# Designing a minibinder against a PC4 domain protein

The target is the transcriptional coactivator p15 (PC4) C-terminal domain-containing protein from Eubacteriales.

Target sequence: MKTTENSNNDRVSFNIIESLGVLSTSTNGWTKEVNVVSWNDRPAKLDIRDWDPDHNKMSRGIGLNATEVAGLYELLQNTEISSLGI

Starting binder sequence: SLSLANLSKAQKKQLKKLYKLLEKALEKYLKDVAENGPKNADHSELDGVFQILEDDFPDIIALAKPDSLDDNDPEAMKKYIDRILTEIVKAINQ

Structure prediction before any mutation:
């Protein structure tokens, strides 16, 4: 029996390992979310970005590894959000 | 020297794979822009390649990165991707 390659082998893929939650929802239904995402079966990162209402499309976003997540956590714990002027 | 000057055979093979992934990701992105507009286009494949490049070949990203990039400007995005593709070819051919 001859094996054939999967045609999707030539495309970037992702897997949502864990969904942490939705930060906000825009008027067009896109959600800003925090998830744990693996790209191309690589080690997962914390991922912050918008997703369309059907959860099929992504905006540009940011991925943080474990060290960066820990650093962000410490920085935010030491920050008064009300003082940021946002 | 830059890390790009001493690429292993395995790293060059990885760059050739990333080149193809980026071409396909750009094609999908531009199709989504044409069908759904830039604000509703799917960035998943482009961003997946960007994260791999940032992790494994940050110097390529640094050489190609523009001073600013409007995520809703597909012409600017294509120009950025074309610069990344050019830097990949340069690195492979060293």
């Amino acid at each position: 029996m001859k094996t054939t390659e999967n045609s999707n082998n030539d495309r970037v893929s992702f897997n949502i390992i864990e969904s942490l939650g939705v930060l906000s929802t825009s008027t067009n239904g896109w959600t800003k979310e925090v998830n744990v995402v693996s790209w191309n079966d690589r080690p997962a990162k914390l991922d912050i970005r918008d997703w369309d209402p059907d959860h099929n499309k992504m905006s540009r976003g940011i991925g943080l590894n474990a060290t960066e997540v820990a650093g962000l956590y410490e920085l935010l714990q030491n920050t008064e959000i009300s003082s940021l002027g946002i | 020297s830059l890390s790009l000057a001493n690429l292993s055979k395995a790293q060059k093979k990885q760059l050739k794979k990333l080149y193809k992934l980026l071409e396909k990701a750009l094609e999908k992105y531009l199709k989504d822009v044409a069908e759904n507009g830039p604000k509703n286009a799917d960035h998943s494949e482009l961003d997946g390649v960007f994260q791999i490049l940032e992790d494994d070949f940050p110097d390529i990203i640094a050489l190609a990165k523009p001073d600013s990039l409007d995520d809703n400007d597909p012409e600017a995005m294509k120009k950025y991707i074309d610069r990344i593709l050019t830097e990949i070819v340069k690195a492979i051919n060293q």

Every structure and every effect on binding described here is computed rather than measured.

## Design 1

Problem: How does D42E+D47E+I52V fare against the starting binder, our first reference?

Solution: It is predicted to fare far worse. Both glutamates keep the aspartates' contacts, and the longer E47 also reaches target W39 and M58. The smaller V52 loses target N40, while binder E45 loses its salt bridge to target R11. These losses may outweigh the added packing.

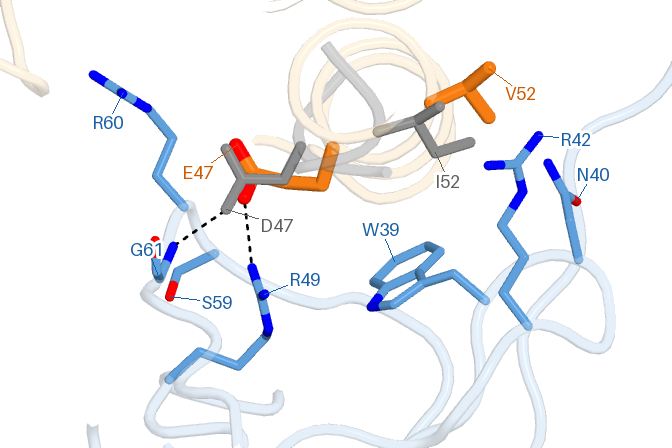
D47E+I52V near target W39, N40, R42, R49 and R60, with old side chains gray, new ones orange and target residues blue. Throughout, dashed lines are the polar contacts of just the one model drawn; only those that persist from model to model count as bonds in the text.

## Design 2

Problem: How would you describe the impact of A41F+F50S on binding?

Solution: Negative, according to the prediction. Binder loop residue 41 only grazes the target as either alanine or phenylalanine, and position 50 in helix 2 has no lasting contact before or after. The contacts do not explain the decline.

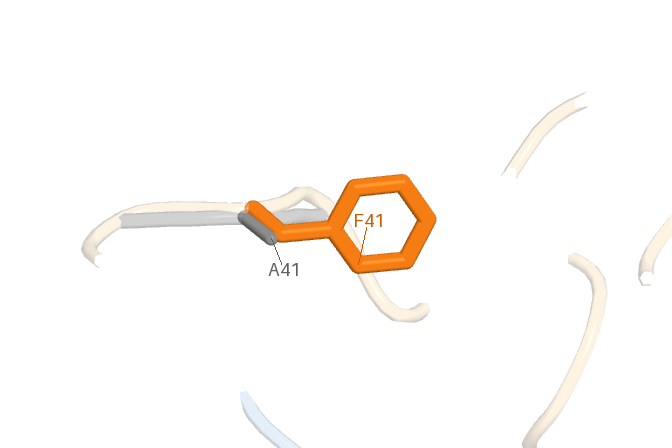
A41F, with no target residue near enough to be drawn.

## Design 3

Problem: Would swapping the reference for N40E+D55Y improve our hit?

Solution: No, a setback is predicted. In the binder's loop, E40 trades a hydrogen bond to target W30 for one to N28. In helix 2, Y55 lies against target R42 and P43 but cannot replace the salt bridge to K45. Either altered pairing could be responsible.

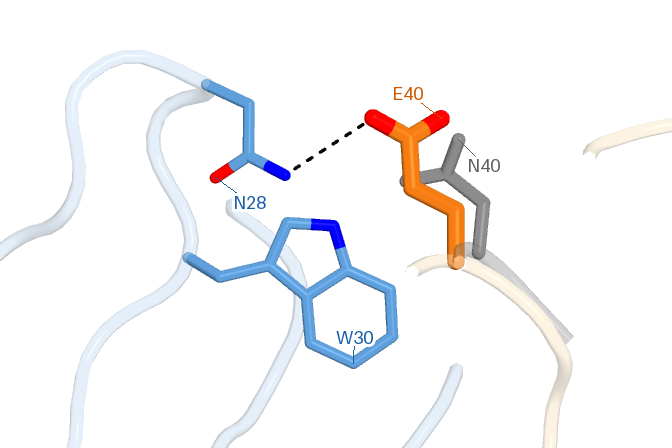
N40E beside target N28 and W30.

## Design 4

Problem: Is D55T+Y80F+L85Q neutral as far as binding goes?

Solution: No, it is expected to be detrimental. Uncharged T55 gives up the salt bridge to target K45, which may account for the drop. Binder positions 80 and 85 in helix 4 make no persistent target contact, though changing them could disturb the fold.

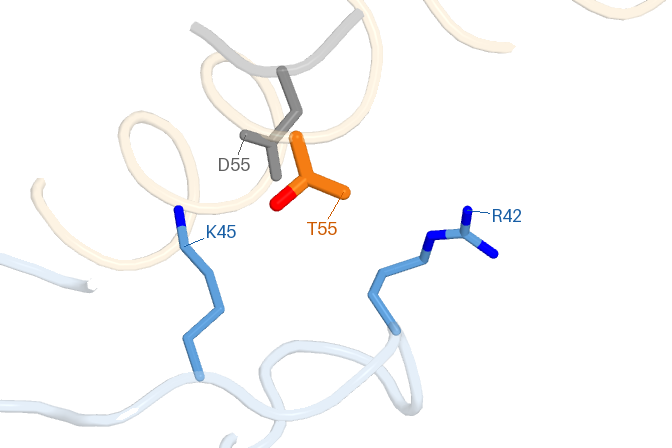
D55T beside target R42 and K45.

## Design 5

Problem: How does L21F+D42N+D56S compare with the reference?

Solution: Its predicted binding is much worse. Binder F21 still rests on target D10, R11 and V12, and N42 keeps its contacts with target K57 and M58. Binder S56 reduces a salt bridge with target R42 to a hydrogen bond. Removing acids beside this basic surface is one plausible cost.

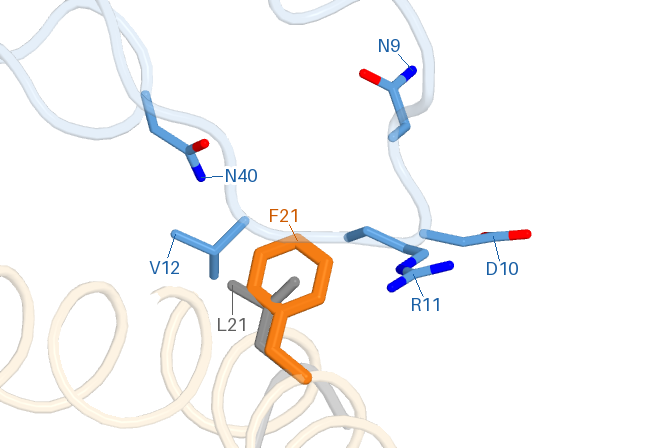
L21F near target D10, R11 and V12.

## Design 6

Problem: What impact does K24G+G48W have on binding?

Solution: Strongly negative, the prediction suggests. In the reference, binder K24 forms a salt bridge with target D10, and G48 sits just beside target V12 and W39. The variant cannot be placed reliably, so its contacts are unknown. Tryptophan may crowd the interface, and glycine may loosen helix 1.

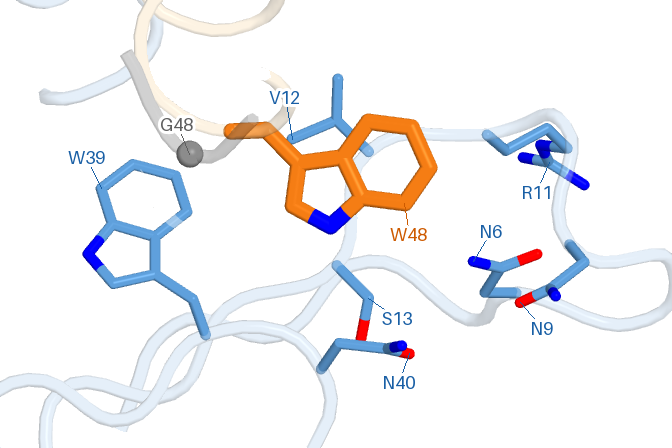
G48W near target V12, W39 and N40.

## Design 7

Problem: Would replacing the reference with L21R+D42F+S44A be an improvement?

Solution: No, it is a large computed setback. The original residues touch the target's D10–V12 stretch, its K57–M58 loop and its F14/W39/M58 patch, respectively. No dependable arrangement emerges for the variant, so the loss cannot be traced to any contact.

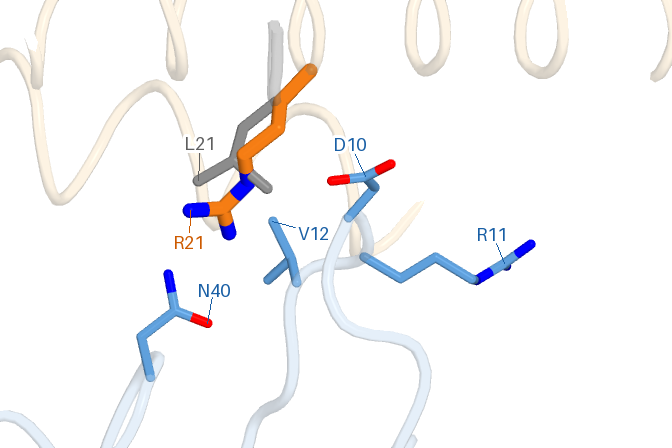
L21R near target D10, R11, V12 and N40.

## Design 8

Problem: Does H43P+D55E+D71E leave binding unchanged?

Solution: No, it is predicted to be highly detrimental. Binder H43, at the start of helix 2, shares a backbone hydrogen bond with target M58. Proline, which has no amide hydrogen, loses it, and binder N40 and D42 also lose their bonds to that target loop. This is a likely cause, although E55 also switches from target K45 to R42. Binder E71 keeps the salt bridge to target R60.

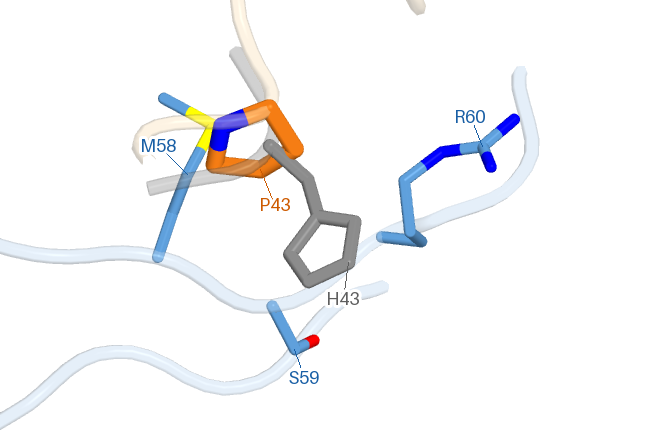
H43P beside target M58, S59 and R60.

## Design 9

Problem: How does L21K+I52A fare relative to the reference?

Solution: Far worse, as modelled. Binder K21 only brushes target D10, where leucine covered D10 through V12. Binder A52 loses target R42 and scarcely reaches N40. Both positions give up nonpolar packing, which probably matters.

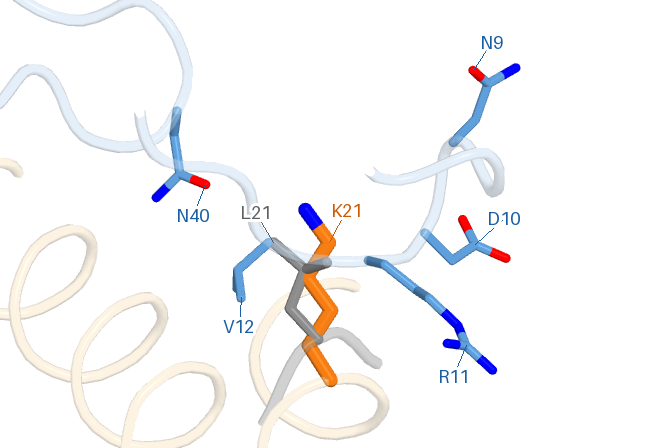
L21K near target D10, R11 and V12.

## Design 10

Problem: How would you describe the effect of K24E+D42S+E45Q?

Solution: Its predicted effect is strongly negative. Binder E24 loses the salt bridge to target D10, whose charge it now shares, and neutral Q45 loses the one to target R11. Binder S42 keeps the aspartate's contacts but not its charge. Poorer charge matching is a reasonable inference.

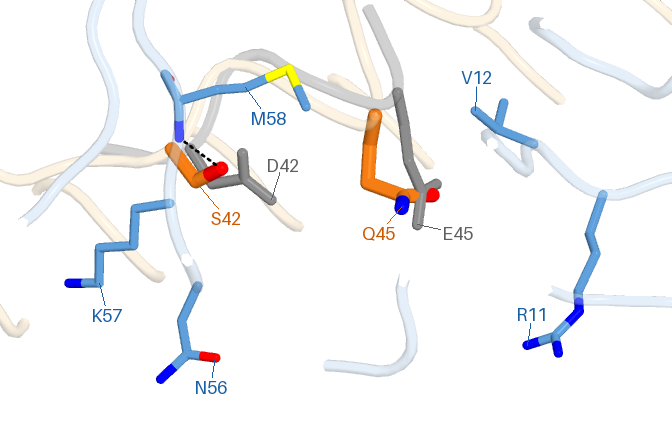
D42S+E45Q near target R11, V12, K57 and M58.

## Design 11

Problem: Would adopting Q14Y+K24Y+S44L improve our hit?

Solution: No, a major setback is expected. Binder Y24 leans on target R11 but loses the salt bridge to D10, while position 14 stays marginal. Binder L44 meets the same target F14, W39 and M58 as serine. Leucine suits that patch chemically, but it may be too bulky.

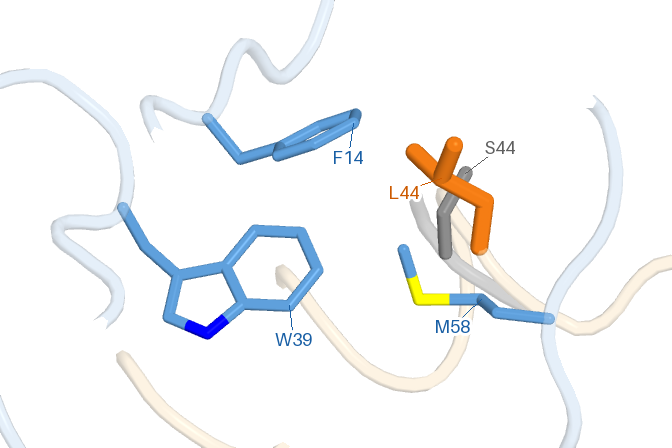
S44L against target F14, W39 and M58.

## Design 12

Problem: Is D42E+M77F a neutral change?

Solution: No, it is computed to be very detrimental. Binder E42 still lies against target K57 and bonds to the backbone of M58. In helix 4, F77 settles against target R60, which methionine hardly reached. These contacts offer no clear reason for the loss.

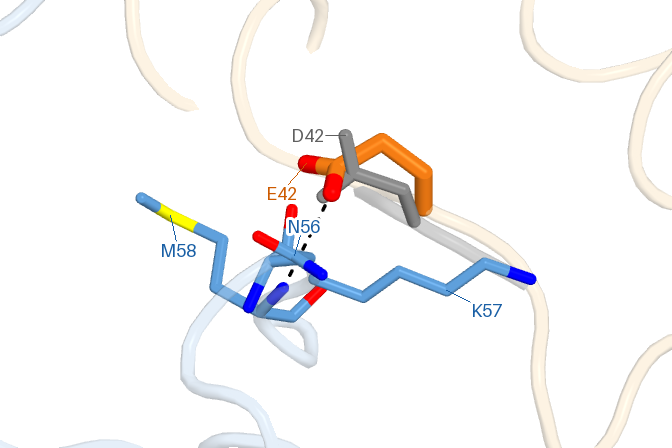
D42E beside target N56, K57 and M58.

## Design 13

Problem: How does H43F+F50L fare against the reference, which is still the starting binder?

Solution: It is predicted to fare better. Binder F43 keeps the backbone bond to target M58 and the packing against S59 and R60, while L50 now skims R60. Binder V49 replaces L21 against target V12. The phenyl ring may cover the nonpolar stem of R60 better than histidine does, but neither change is tested alone. Both carry forward into the new reference.

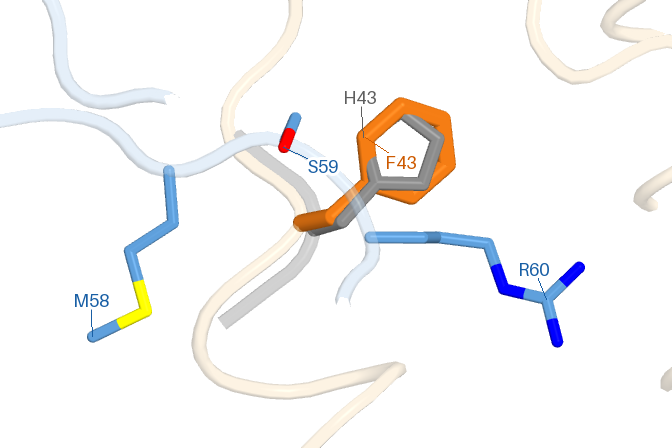
H43F beside target M58, S59 and R60.

## Design 14

Problem: What is the impact of A41S+L69D on the new reference?

Solution: Negative, going by the prediction. Binder S41 grazes target W30 and M58 as alanine did. Loop residue D69 loses leucine's light touch on target R60 and forms no salt bridge in return. An acid near an arginine does not necessarily pair with it.

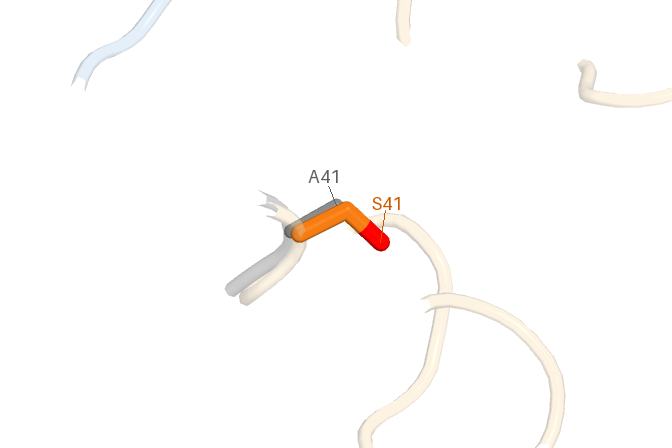
A41S, with no target residue within drawing distance.

## Design 15

Problem: Would trading the reference for K16F+D42L+D47H help?

Solution: No, the prediction is a severe setback. In the reference, binder D47 forms salt bridges with target R49 and R60, binder D42 holds the target's K57–M58 loop, and K16 has no regular contact. The variant has no trustworthy placement, so blaming the lost acids is conjecture.

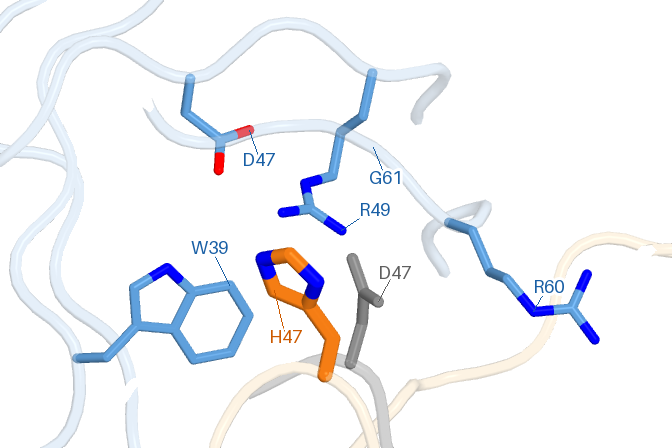
Binder change D47H near target W39, R49, R60 and G61.

## Design 16

Problem: Is Y19H+D47S+Q51E neutral for binding?

Solution: No, it is predicted to be beneficial. Binder S47 gives up the salt bridges to target R49 and R60, but hydrogen-bonds to R49 and nestles against W39. Binder E51 turns glutamine's glancing contacts into packing on target W39 and a salt bridge with K45. Position 19 still has no steady contact, while binder K17 gains a salt bridge to target D10 and binder E45 loses its bridge to R11.

Moving the acid one turn along helix 2 may match the target better, though no change is isolated. All three carry forward into the reference.

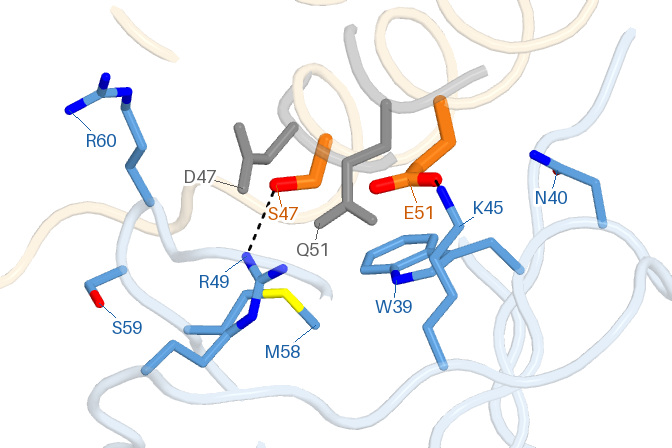
D47S+Q51E near target W39, K45, R49 and R60.

## Design 17

Problem: How does N36R+F43A compare with this reference?

Solution: Its modelled binding is far worse. Binder A43 keeps the backbone bond to target M58 but no longer reaches R60. Binder R36 brings a positive charge close to target K57, which loses its salt bridge with binder D32. Lost packing and repulsion may both contribute.

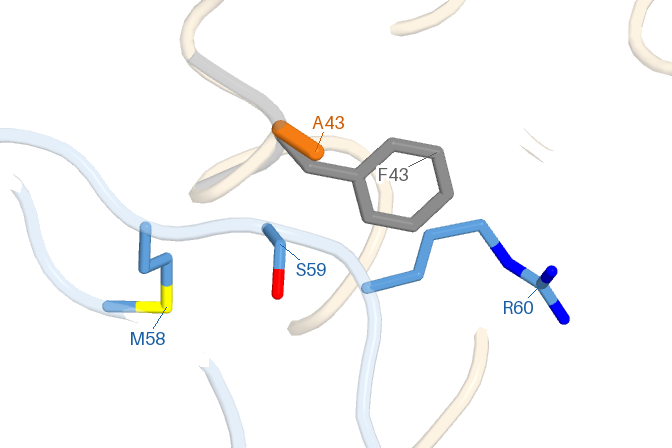
F43A beside target M58, S59 and R60.

## What this target wants from a binder

The best overall is design 16, which carries Y19H+H43F+D47S+F50L+Q51E. Its interface is confidently modelled, and it is predicted to bind far better than the start.

Final sequence: SLSLANLSKAQKKQLKKLHKLLEKALEKYLKDVAENGPKNADFSELSGVLEILEDDFPDIIALAKPDSLDDNDPEAMKKYIDRILTEIVKAINQ

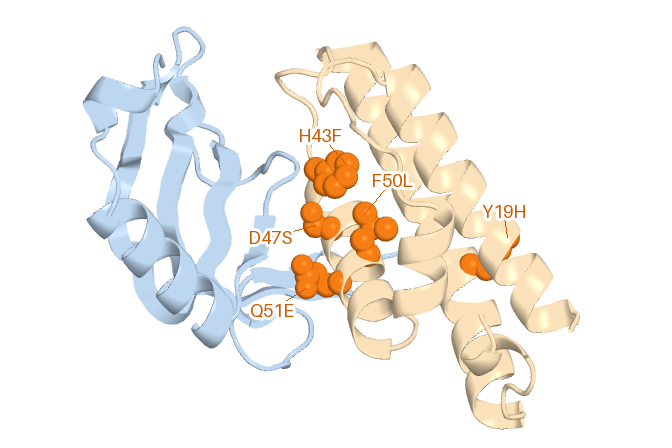
The final complex, with the target pale blue, the binder pale orange and side chains that differ from the start as orange spheres.

The predictions favor an interface carried by binder helix 2 and the loop before it. Binder N40, D42 and F43 hydrogen-bond to the backbone of target K57 and M58, with an aromatic ring at 43 covering R60. Small residues at binder positions 44, 47 and 48 sit near target M58, W39 and N40, while binder L21 and I52 supply aliphatic packing.

They also favor complementary charges: binder E51 with target K45, D55 and D56 with target R42, D32 with target K57, D71 with target R60, and K17 with target D10. Not every salt bridge is needed, since serine serves at 47 alongside E51.

The predictions disfavor designs with proline or alanine at binder position 43, bulk at 44 or 48, a smaller residue at 52, or positive charge beside target K57. Every design that replaces binder L21, K24, D42 or D55 also falls behind. Because the changes always come in groups, each preference for a single position remains an inference.